The target is a bacterial diphthamide synthase domain-containing protein.

Target sequence: MVKSNNPQNRKEVIVSWSGGKDSCLAGYKAMGKGCQIGFLLNLISKENQRCCFHGIQKELINLQADLIGVPLFQKEVSINMELYEKEFKEAVLYLKTKGAKGMVFGDIYLTEHKNWVRRVCRDLKIKMIEPLWQIPPEKIIEEFISLGFKAVVVSAKADLFDKDFIGREVDQPLLEELKKRNICPCGENGEFHTFVIGGPIFKKGEIEITKSRVILKEGFWPHWFLDIQDYRSIPWNK

Starting minibinder: MEKYEEEAYRRFLKIAKILDIKDKKEIKELIFLETRSGFSPASLIIIAEQYKDRLKEKYGEEWKEIVKEELKKLNK

The two are predicted to dock like this:
């Protein structure tokens, strides 16, 4: 049996993967510290699978992972916390059998998230890696932009944003607007979510959204969504 | 504590009150699910069905419309 003898060149890790800016940047920073991203773990809500846009979201995350060049594992999870944790652990245990030694998370400042991750990683005997922890949110966005990542806003709470916020790129004007309004620039409290369409970890090309519309999803907490109807990959020269 | 977190927490407490969620553990689970990376933002929209018996007891049969109106008031 041949084991890896160079920890500086090789730590195969899972990235907890939403497809958004935080998970992408967290993966990038882990690579900069010598980790090899072996797997992306994308959690899909069982309860949200019945939404009309959900199938497109799964396909887009698959395309994103393909363009990044890292295997994607998509796991269905419940919103029930006990089942969620069980199902999360099942997915991580499986990926450990495939060689994963650590797991990267994009948590920034929510203590309950880090406490949950710490406990679960201890239970799973897998190294917890939190590259964004306690970096100021403004600095996270500035770094994301300066590194050449491209992301669009794909959802936002309708009580905080109008529909014109949806589909905007994450750029300096967006950062300044969020700062002015005293809204977390990273959307860490669920204010908005993003989808990364390009950046320095994309090996094969980037994504172009070619048809979309803004829709309002009703419920107890109305949200604006970017209903992505058509898209394509834009390959690098070759 | 981050200033963004403190402000968001106050909003979550107001939402918990509208949803008749009083248990501290339940409030933490609501916040965790709403803020957890990897869930759809729409997950909270379906969570309230788990509380519907409690909401019917508090608001009556029109509980859905009452809750919607109370949540709209938070935008002001």
């Amino acid at each position: 049996m041949v084991k890896s003898n160079n920890p500086q060149n090789r730590k195969e890790v899972i990235v907890s993967w939403s497809g958004g800016k935080d998970s992408c940047l967290a993966g990038y920073k882990a690579m900069g510290k010598g980790c090899q991203i072996g797997f992306l773990l994308n959690l899909i809500s069982k309860e949200n699978q019945r939404c009309c846009f959900h199938g497109i979201q799964k396909e887009l995350i698959n395309l994103q992972a393909d363009l990044i060049g890292v295997p994607l594992f998509q796991k269905e999870v419940s919103i029930n916390m006990e089942l969620y944790e069980k199902e999360f652990k099942e997915a991580v245990l499986y990926l450990k059998t495939k060689g994963a030694k650590g797991m990267v998370f994009g948590d920034i400042y929510l203590t309950e998230h880090k406490n949950w991750v710490r406990r679960v990683c201890r239970d799973l005997k897998i190294k917890m890696i939190e590259p964004l922890w306690q970096i100021p949110p403004e600095k996270i966005i500035e770094e994301f932009i300066s590194l050449g990542f491209k992301a669009v806003v794909v959802s936002a709470k309708a009580d905080l944003f109008d529909k014109d916020f949806i589909g905007r790129e994450v750029d300096q004007p967006l950062l300044e607007e969020l700062k002015k309004r005293n809204i977390c620039p990273c959307g860490e409290n669920g204010e908005f979510h993003t989808f990364v369409i390009g950046g320095p970890i994309f090996k094969k090309g980037e994504i172009e959204i070619t048809k979309s519309r803004v829709i309002l999803k009703e419920g107890f907490w109305p949200h604006w969504f970017l209903d992505i109807q058509d898209y394509r990959s834009i390959p690098w020269n070759k | 504590m981050e200033k963004y977190e403190e402000e968001a927490y106050r909003r979550f407490l107001k939402i918990a009150k509208i949803l008749d969620i009083k248990d501290k553990k339940e409030i933490k689970e609501l916040i965790f699910l709403e803020t957890r990376s990897g869930f759809s933002p729409a997950s909270l929209i379906i969570i309230a069905e788990q509380y519907k018996d409690r909401l019917k007891e508090k608001y009556g049969e029109e509980w859905k419309e009452i809750v919607k109106e109370e949540l709209k008031k938070l935008n002001k």

Every structure and every effect on binding described here comes from computation, with no experiment behind it.

## Round 1

The binder with Y4M/K68E is expected to bind less avidly than the starting design, which remains our template. In the template, binder Tyr4, in helix 1, rests against the target's Pro137 and Asn182 through Pro185, and hydrogen-bonds to Glu138 and, through backbone, to Asn189. Methionine has neither ring nor hydroxyl, while K68E puts a negative charge near target Glu218. Either could matter, but the variant yields no reliable pose.

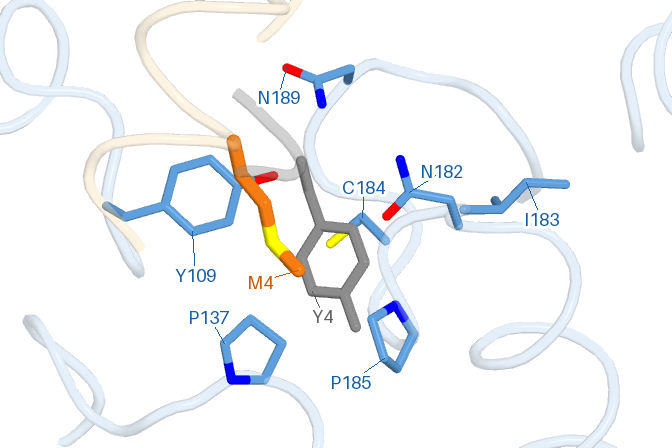
Y4M near target Tyr109, Pro137, Asn182 through Pro185 and Asn189, with the old side chain gray, the new one orange and target residues blue. Only one of the repeated predictions is pictured each time, with dashes for its possible hydrogen bonds; the text goes by what most predictions agree on, which may be fewer bonds.

## Round 2

The Y4W/G38V/E49Q variant is predicted to lose much of its affinity. Tryptophan enlarges the binder's ring at position 4, valine adds bulk to a loop grazing target Ser18 and Leu43, and glutamine removes a charge near target Phe220. Crowding is plausible, though no dependable complex emerges to show it.

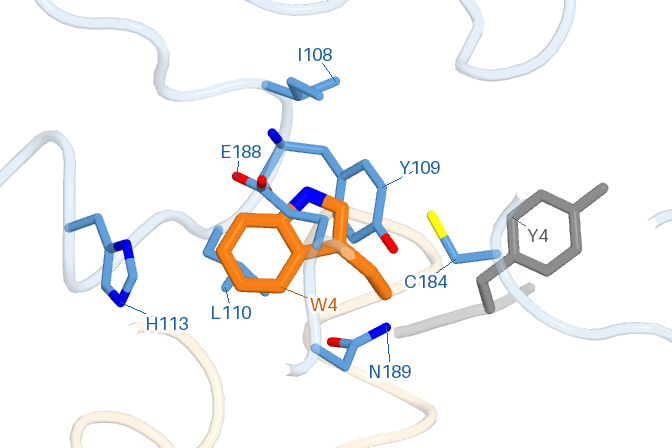
Y4W laid onto the template's pose, with target Ile108, Tyr109, Leu110, His113, Cys184, Glu188 and Asn189.

## Round 3

E5N/A48L is predicted to impair binding. Binder Glu5 lies against target Tyr109 and Leu110, and the shorter asparagine reaches only Tyr109. Leucine in helix 3 meets target Phe220, as alanine did. Despite new contacts elsewhere, binder Phe12 leaves target Trp221 and binder Lys28 loses its salt bridge to target Glu112.

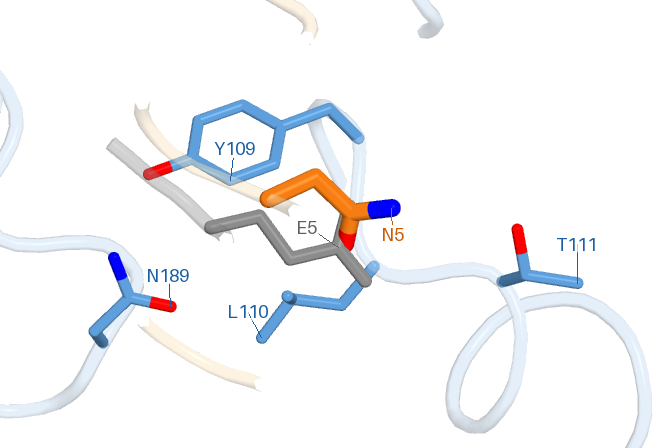
E5N with target Tyr109, Leu110, Thr111 and Asn189.

## Round 4

With L33A/L44I, the binder is expected to hold the target far less avidly than the template does. Binder Leu33, in helix 2, covers target Ile79 and Met81, and binder Leu44 lies on target Trp221. Shrinking one leucine and reshaping the other may loosen these hydrophobic patches, but the model cannot place the variant with confidence.

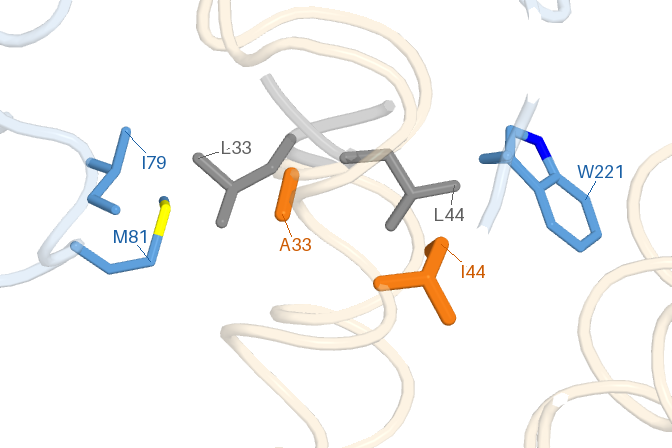
L33A and L44I with target Ile79, Met81 and Trp221.

## Round 5

The E2D/F32Y/Q50L variant suffers a large predicted loss of affinity. Binder Phe32 nestles among target Met81, His113 and Trp116, where an added hydroxyl might be hard to accommodate. The other substitutions shorten a side chain on target Tyr109 and remove an amide near target Ile79. Without a trustworthy pose, we cannot separate their effects.

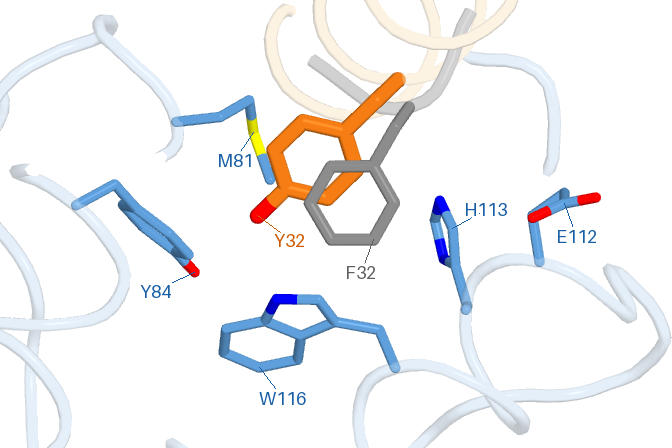
F32Y laid onto the template's pose, with target Met81, Tyr84, Glu112, His113 and Trp116.

## Round 6

E7D/E29A/A42V is computed to weaken binding. On the binder, Asp7 gives up glutamate's faint contact with target Asn182, Ala29 stays on target Met81, and Val42 brushes target Asn48 but no longer Phe225. Binder Tyr4 also slips off target Asn182 and Ile183, which may matter more than these small local changes.

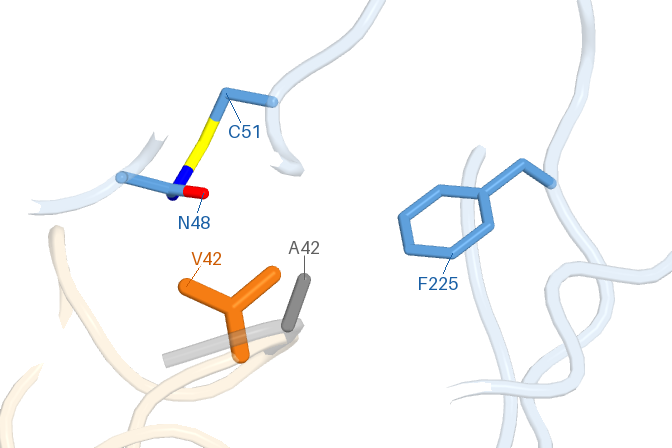
A42V with target Asn48, Cys51 and Phe225.

## Round 7

The binder with Y4G/L33V is predicted to bind much less avidly than the template, and it finds no convincing pose. Glycine removes the ring that lay along the target's Asn182 to Pro185 loop, and valine offers less reach toward target Ile79 and Met81. Both also suit helices poorly, so packing and fold may suffer together.

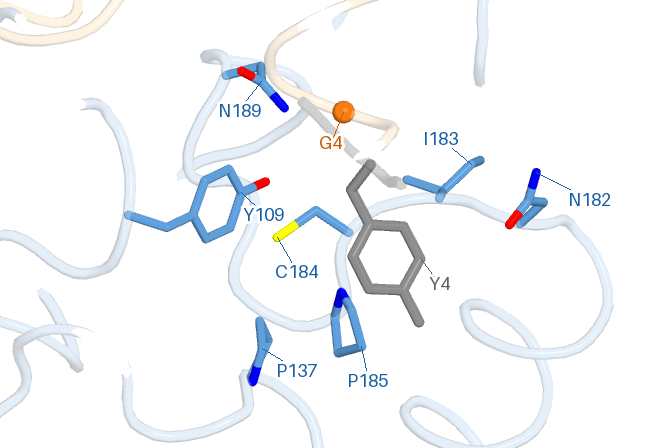
Y4G with target Tyr109, Pro137, Asn182 through Pro185 and Asn189.

## Round 8

The A8P/F12N variant is expected to lose affinity heavily. Binder Ala8 sits against target Asn189, and binder Phe12 against target Trp221. Proline tends to break a helix, and asparagine is a small, polar replacement for an aromatic ring. These remain inferences, since the complex is too uncertain to inspect.

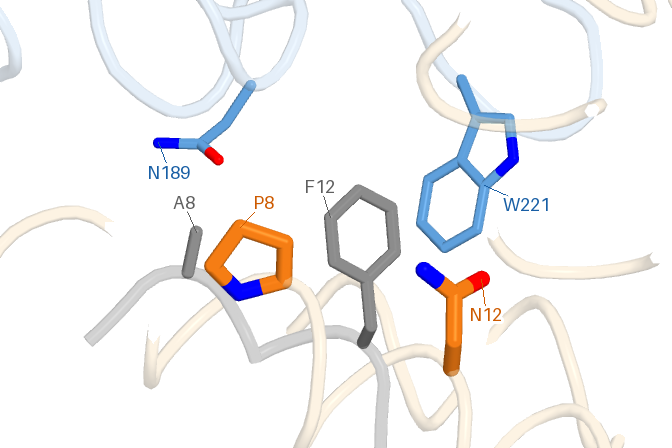
A8P and F12N with target Asn189 and Trp221.

## Round 9

E2N/A8S is predicted to improve binding greatly, and it becomes our template. Binder Asn2 keeps glutamate's contact with target Tyr109. Binder Ser8 stays against target Asn189 and adds a hydrogen bond, which alanine's methyl cannot make.

The pose also shifts. Binder Lys3 now hydrogen-bonds to target Asn182, binder Tyr4 meets target Tyr109, and binder Glu5 bonds to the backbone of target Thr111. Salt bridges to target Glu112 and Lys157 disappear. Better anchoring of helix 1 may explain the gain, though we cannot credit either substitution alone.

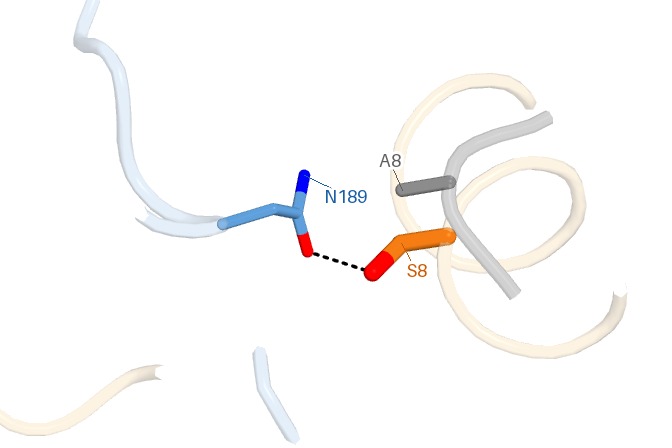
A8S with target Asn189.

## Round 10

The binder with E29D/I46N is expected to bind more avidly than the template, so both substitutions carry forward. Binder Asp29 still touches target Met81, and binder Asn46 still touches target Glu47 and Ile79. An amide may suit the charged Glu47 better than isoleucine does. Yet binder Gln50 loses a hydrogen bond to the target's Ile79 backbone, and the contacts do not explain the gain.

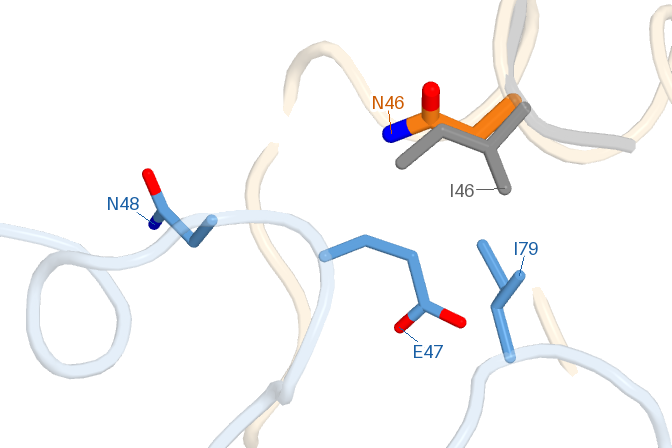
I46N with target Glu47, Asn48 and Ile79.

## Round 11

The L33F/I47Y variant drops sharply in predicted affinity. Binder Leu33 and Ile47 both lean on target Ile79. Their replacements fare poorly: Phe33 only skims the surface, and Tyr47 makes no lasting contact. Together, the aromatic rings seem to fit this patch less well than the aliphatic side chains.

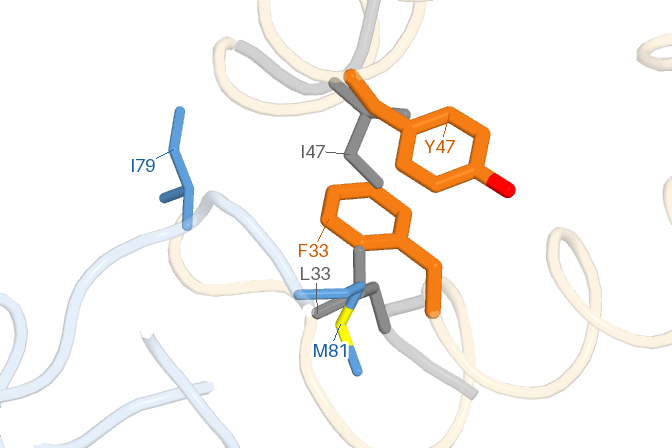
L33F and I47Y with target Ile79 and Met81.

## Round 12

R36I/K64E is computed to impair binding severely. Binder Arg36, in the loop after helix 2, forms a salt bridge with target Asp107. Isoleucine touches target Tyr84 and His113 but cannot pair with that charge, a likely cost. Binder Glu64 stays on target Phe220, as lysine did, while binder Arg11 ends up near the like-charged target Lys157.

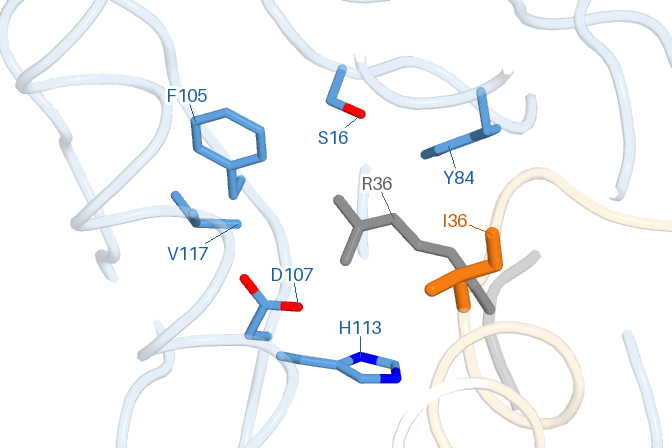
R36I with target Ser16, Tyr84, Phe105, Asp107, His113 and Val117.

## Round 13

With E7Y/R11M, the binder is predicted to bind far less avidly than the template. Binder Arg11 pairs with target Asp159 and lies against Trp221, whereas methionine loses the salt bridge and only grazes the ring. Binder Tyr7 finds no stable partner to replace glutamate's light touch on target Asn182. Losing the arginine looks the likelier cause.

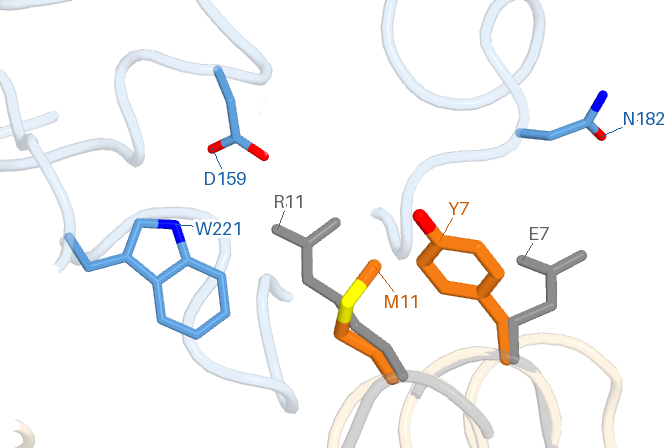
R11M and E7Y with target Asp159, Asn182 and Trp221.

## Round 14

The L33F/F39I/K68T variant is computed to lose a great deal of affinity. This time binder Phe33 sits well against target Ile79, Asn80, Met81 and Tyr84, and binder Thr68 keeps lysine's contact with target Phe220. But binder Phe39 had spread across target Val77, Ser78, Ile79 and Tyr84, and isoleucine merely brushes Leu43 and Cys52. Vacating that surface plausibly contributes to the loss.

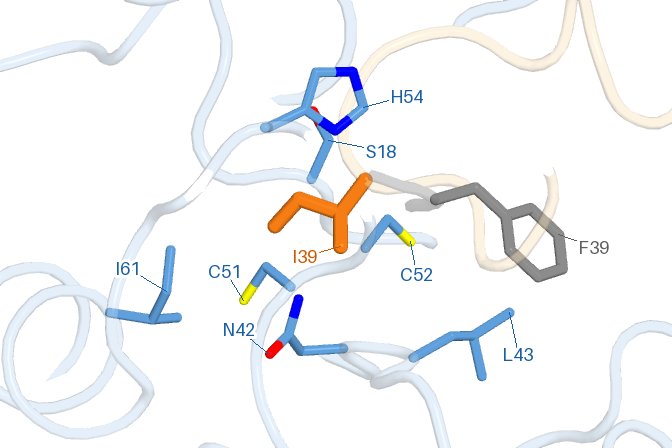
F39I, with the old binder laid onto the new pose, near target Ser18, Asn42, Leu43, Cys51, Cys52, His54 and Ile61.

## Round 15

E7R/P41S/L71M is expected to strengthen binding, and this variant becomes the template. Binder Arg7 hydrogen-bonds to the backbone of target Asn182, which glutamate hardly reached. Binder Met71, in helix 4, extends leucine's contact with target Phe220 to Trp221. Binder Ser41 keeps proline's contact with target Phe225 but releases His223, while neighboring Ser40 gains target His193. Binder Gln50 also recovers its backbone hydrogen bond. Any of the substitutions may contribute.

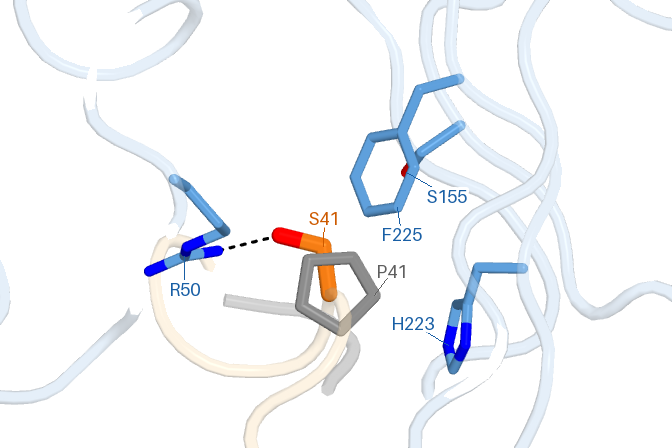
P41S with target Arg50, Ser155, His223 and Phe225.

## Round 16

The binder with I15V/K28Y is predicted to bind much less avidly than the template. Binder Val15 stays on target Trp221, and binder Tyr28 keeps lysine's contact with target Glu112 while adding a hydrogen bond to its backbone. These local changes do not explain the decline. Losses farther away might: binder Trp63 leaves target Phe220, and binder Ser40 and Gln50 give up their recent gains.

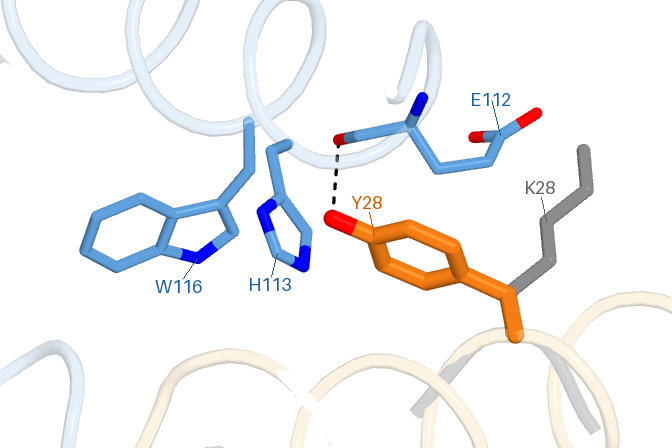
K28Y with target Glu112, His113 and Trp116.

## Round 17

The E5K/L33Y variant loses substantial affinity in the prediction. Binder Lys5 still lies on target Tyr109 and Leu110 and hydrogen-bonds to Thr111, although glutamate's bond was to the backbone. Binder Tyr33 retains leucine's contacts and adds bonds to the backbone of target Ile79 and Asn80. Meanwhile, binder Tyr4 leaves target Tyr109 and binder Ile47 leaves target Ile79. The new side chains may disturb their neighbors enough to outweigh any added hydrogen bonding.

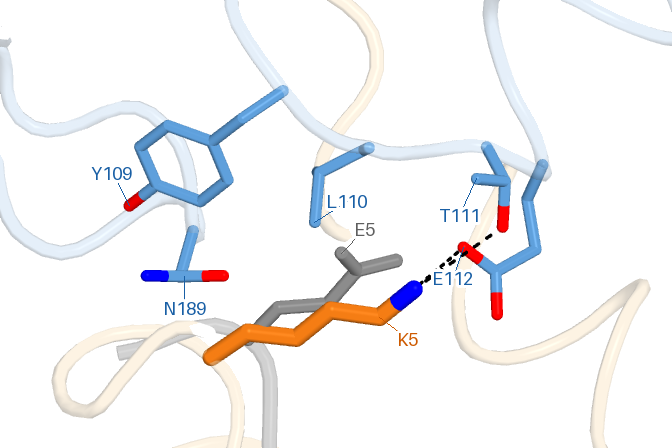
E5K with target Tyr109, Leu110, Thr111, Glu112 and Asn189.

## What the target wants

Our best design comes from round 15 and carries E2N/E7R/A8S/E29D/P41S/I46N/L71M. It is predicted to bind far better than the starting design, with a confidently modelled interface.

Final sequence: MNKYEERSYRRFLKIAKILDIKDKKEIKDLIFLETRSGFSSASLINIAEQYKDRLKEKYGEEWKEIVKEEMKKLNK

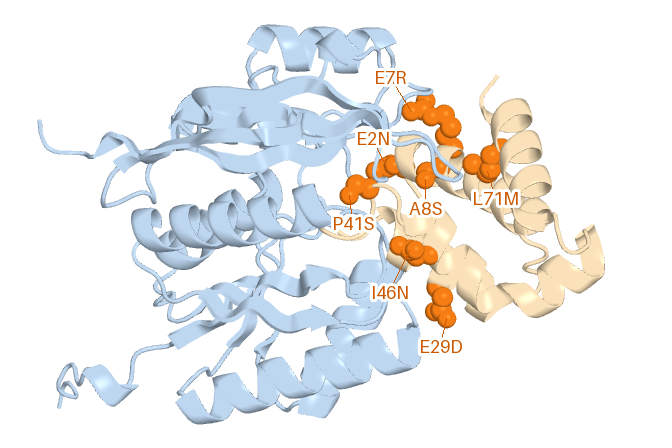
The final complex, with the target pale blue, the binder pale orange and side chains that differ from the start as orange spheres.

Because substitutions always came in groups, the lessons for single positions are inferences. Along the binder's first helix, the predictions favor Tyr4 against the target's Ile183 to Pro185 loop, with polar partners around it: Glu5 for target Thr111, Arg7 for target Asn182 and a small Ser8 for target Asn189. They also favor binder Arg11 and Arg36 opposite target Asp159 and Asp107.

The rest of the favored interface is largely hydrophobic. Binder Phe32 and Phe39 supply rings, and Leu33 and Ile47 aliphatic bulk, to the target surface around Ile79, Met81 and Tyr84. Binder Phe12, Ile15, Leu44, Trp63 and Met71 surround target Phe220 and Trp221. Polar residues are accepted at binder positions 29, 41 and 46.

The predictions argue against replacing binder Tyr4, shrinking or enlarging Leu33, putting proline in the first helix, removing the salt-bridging arginines, or giving up the rings at positions 12 and 39. They favor new hydrogen bonds where the surrounding hydrophobic packing survives.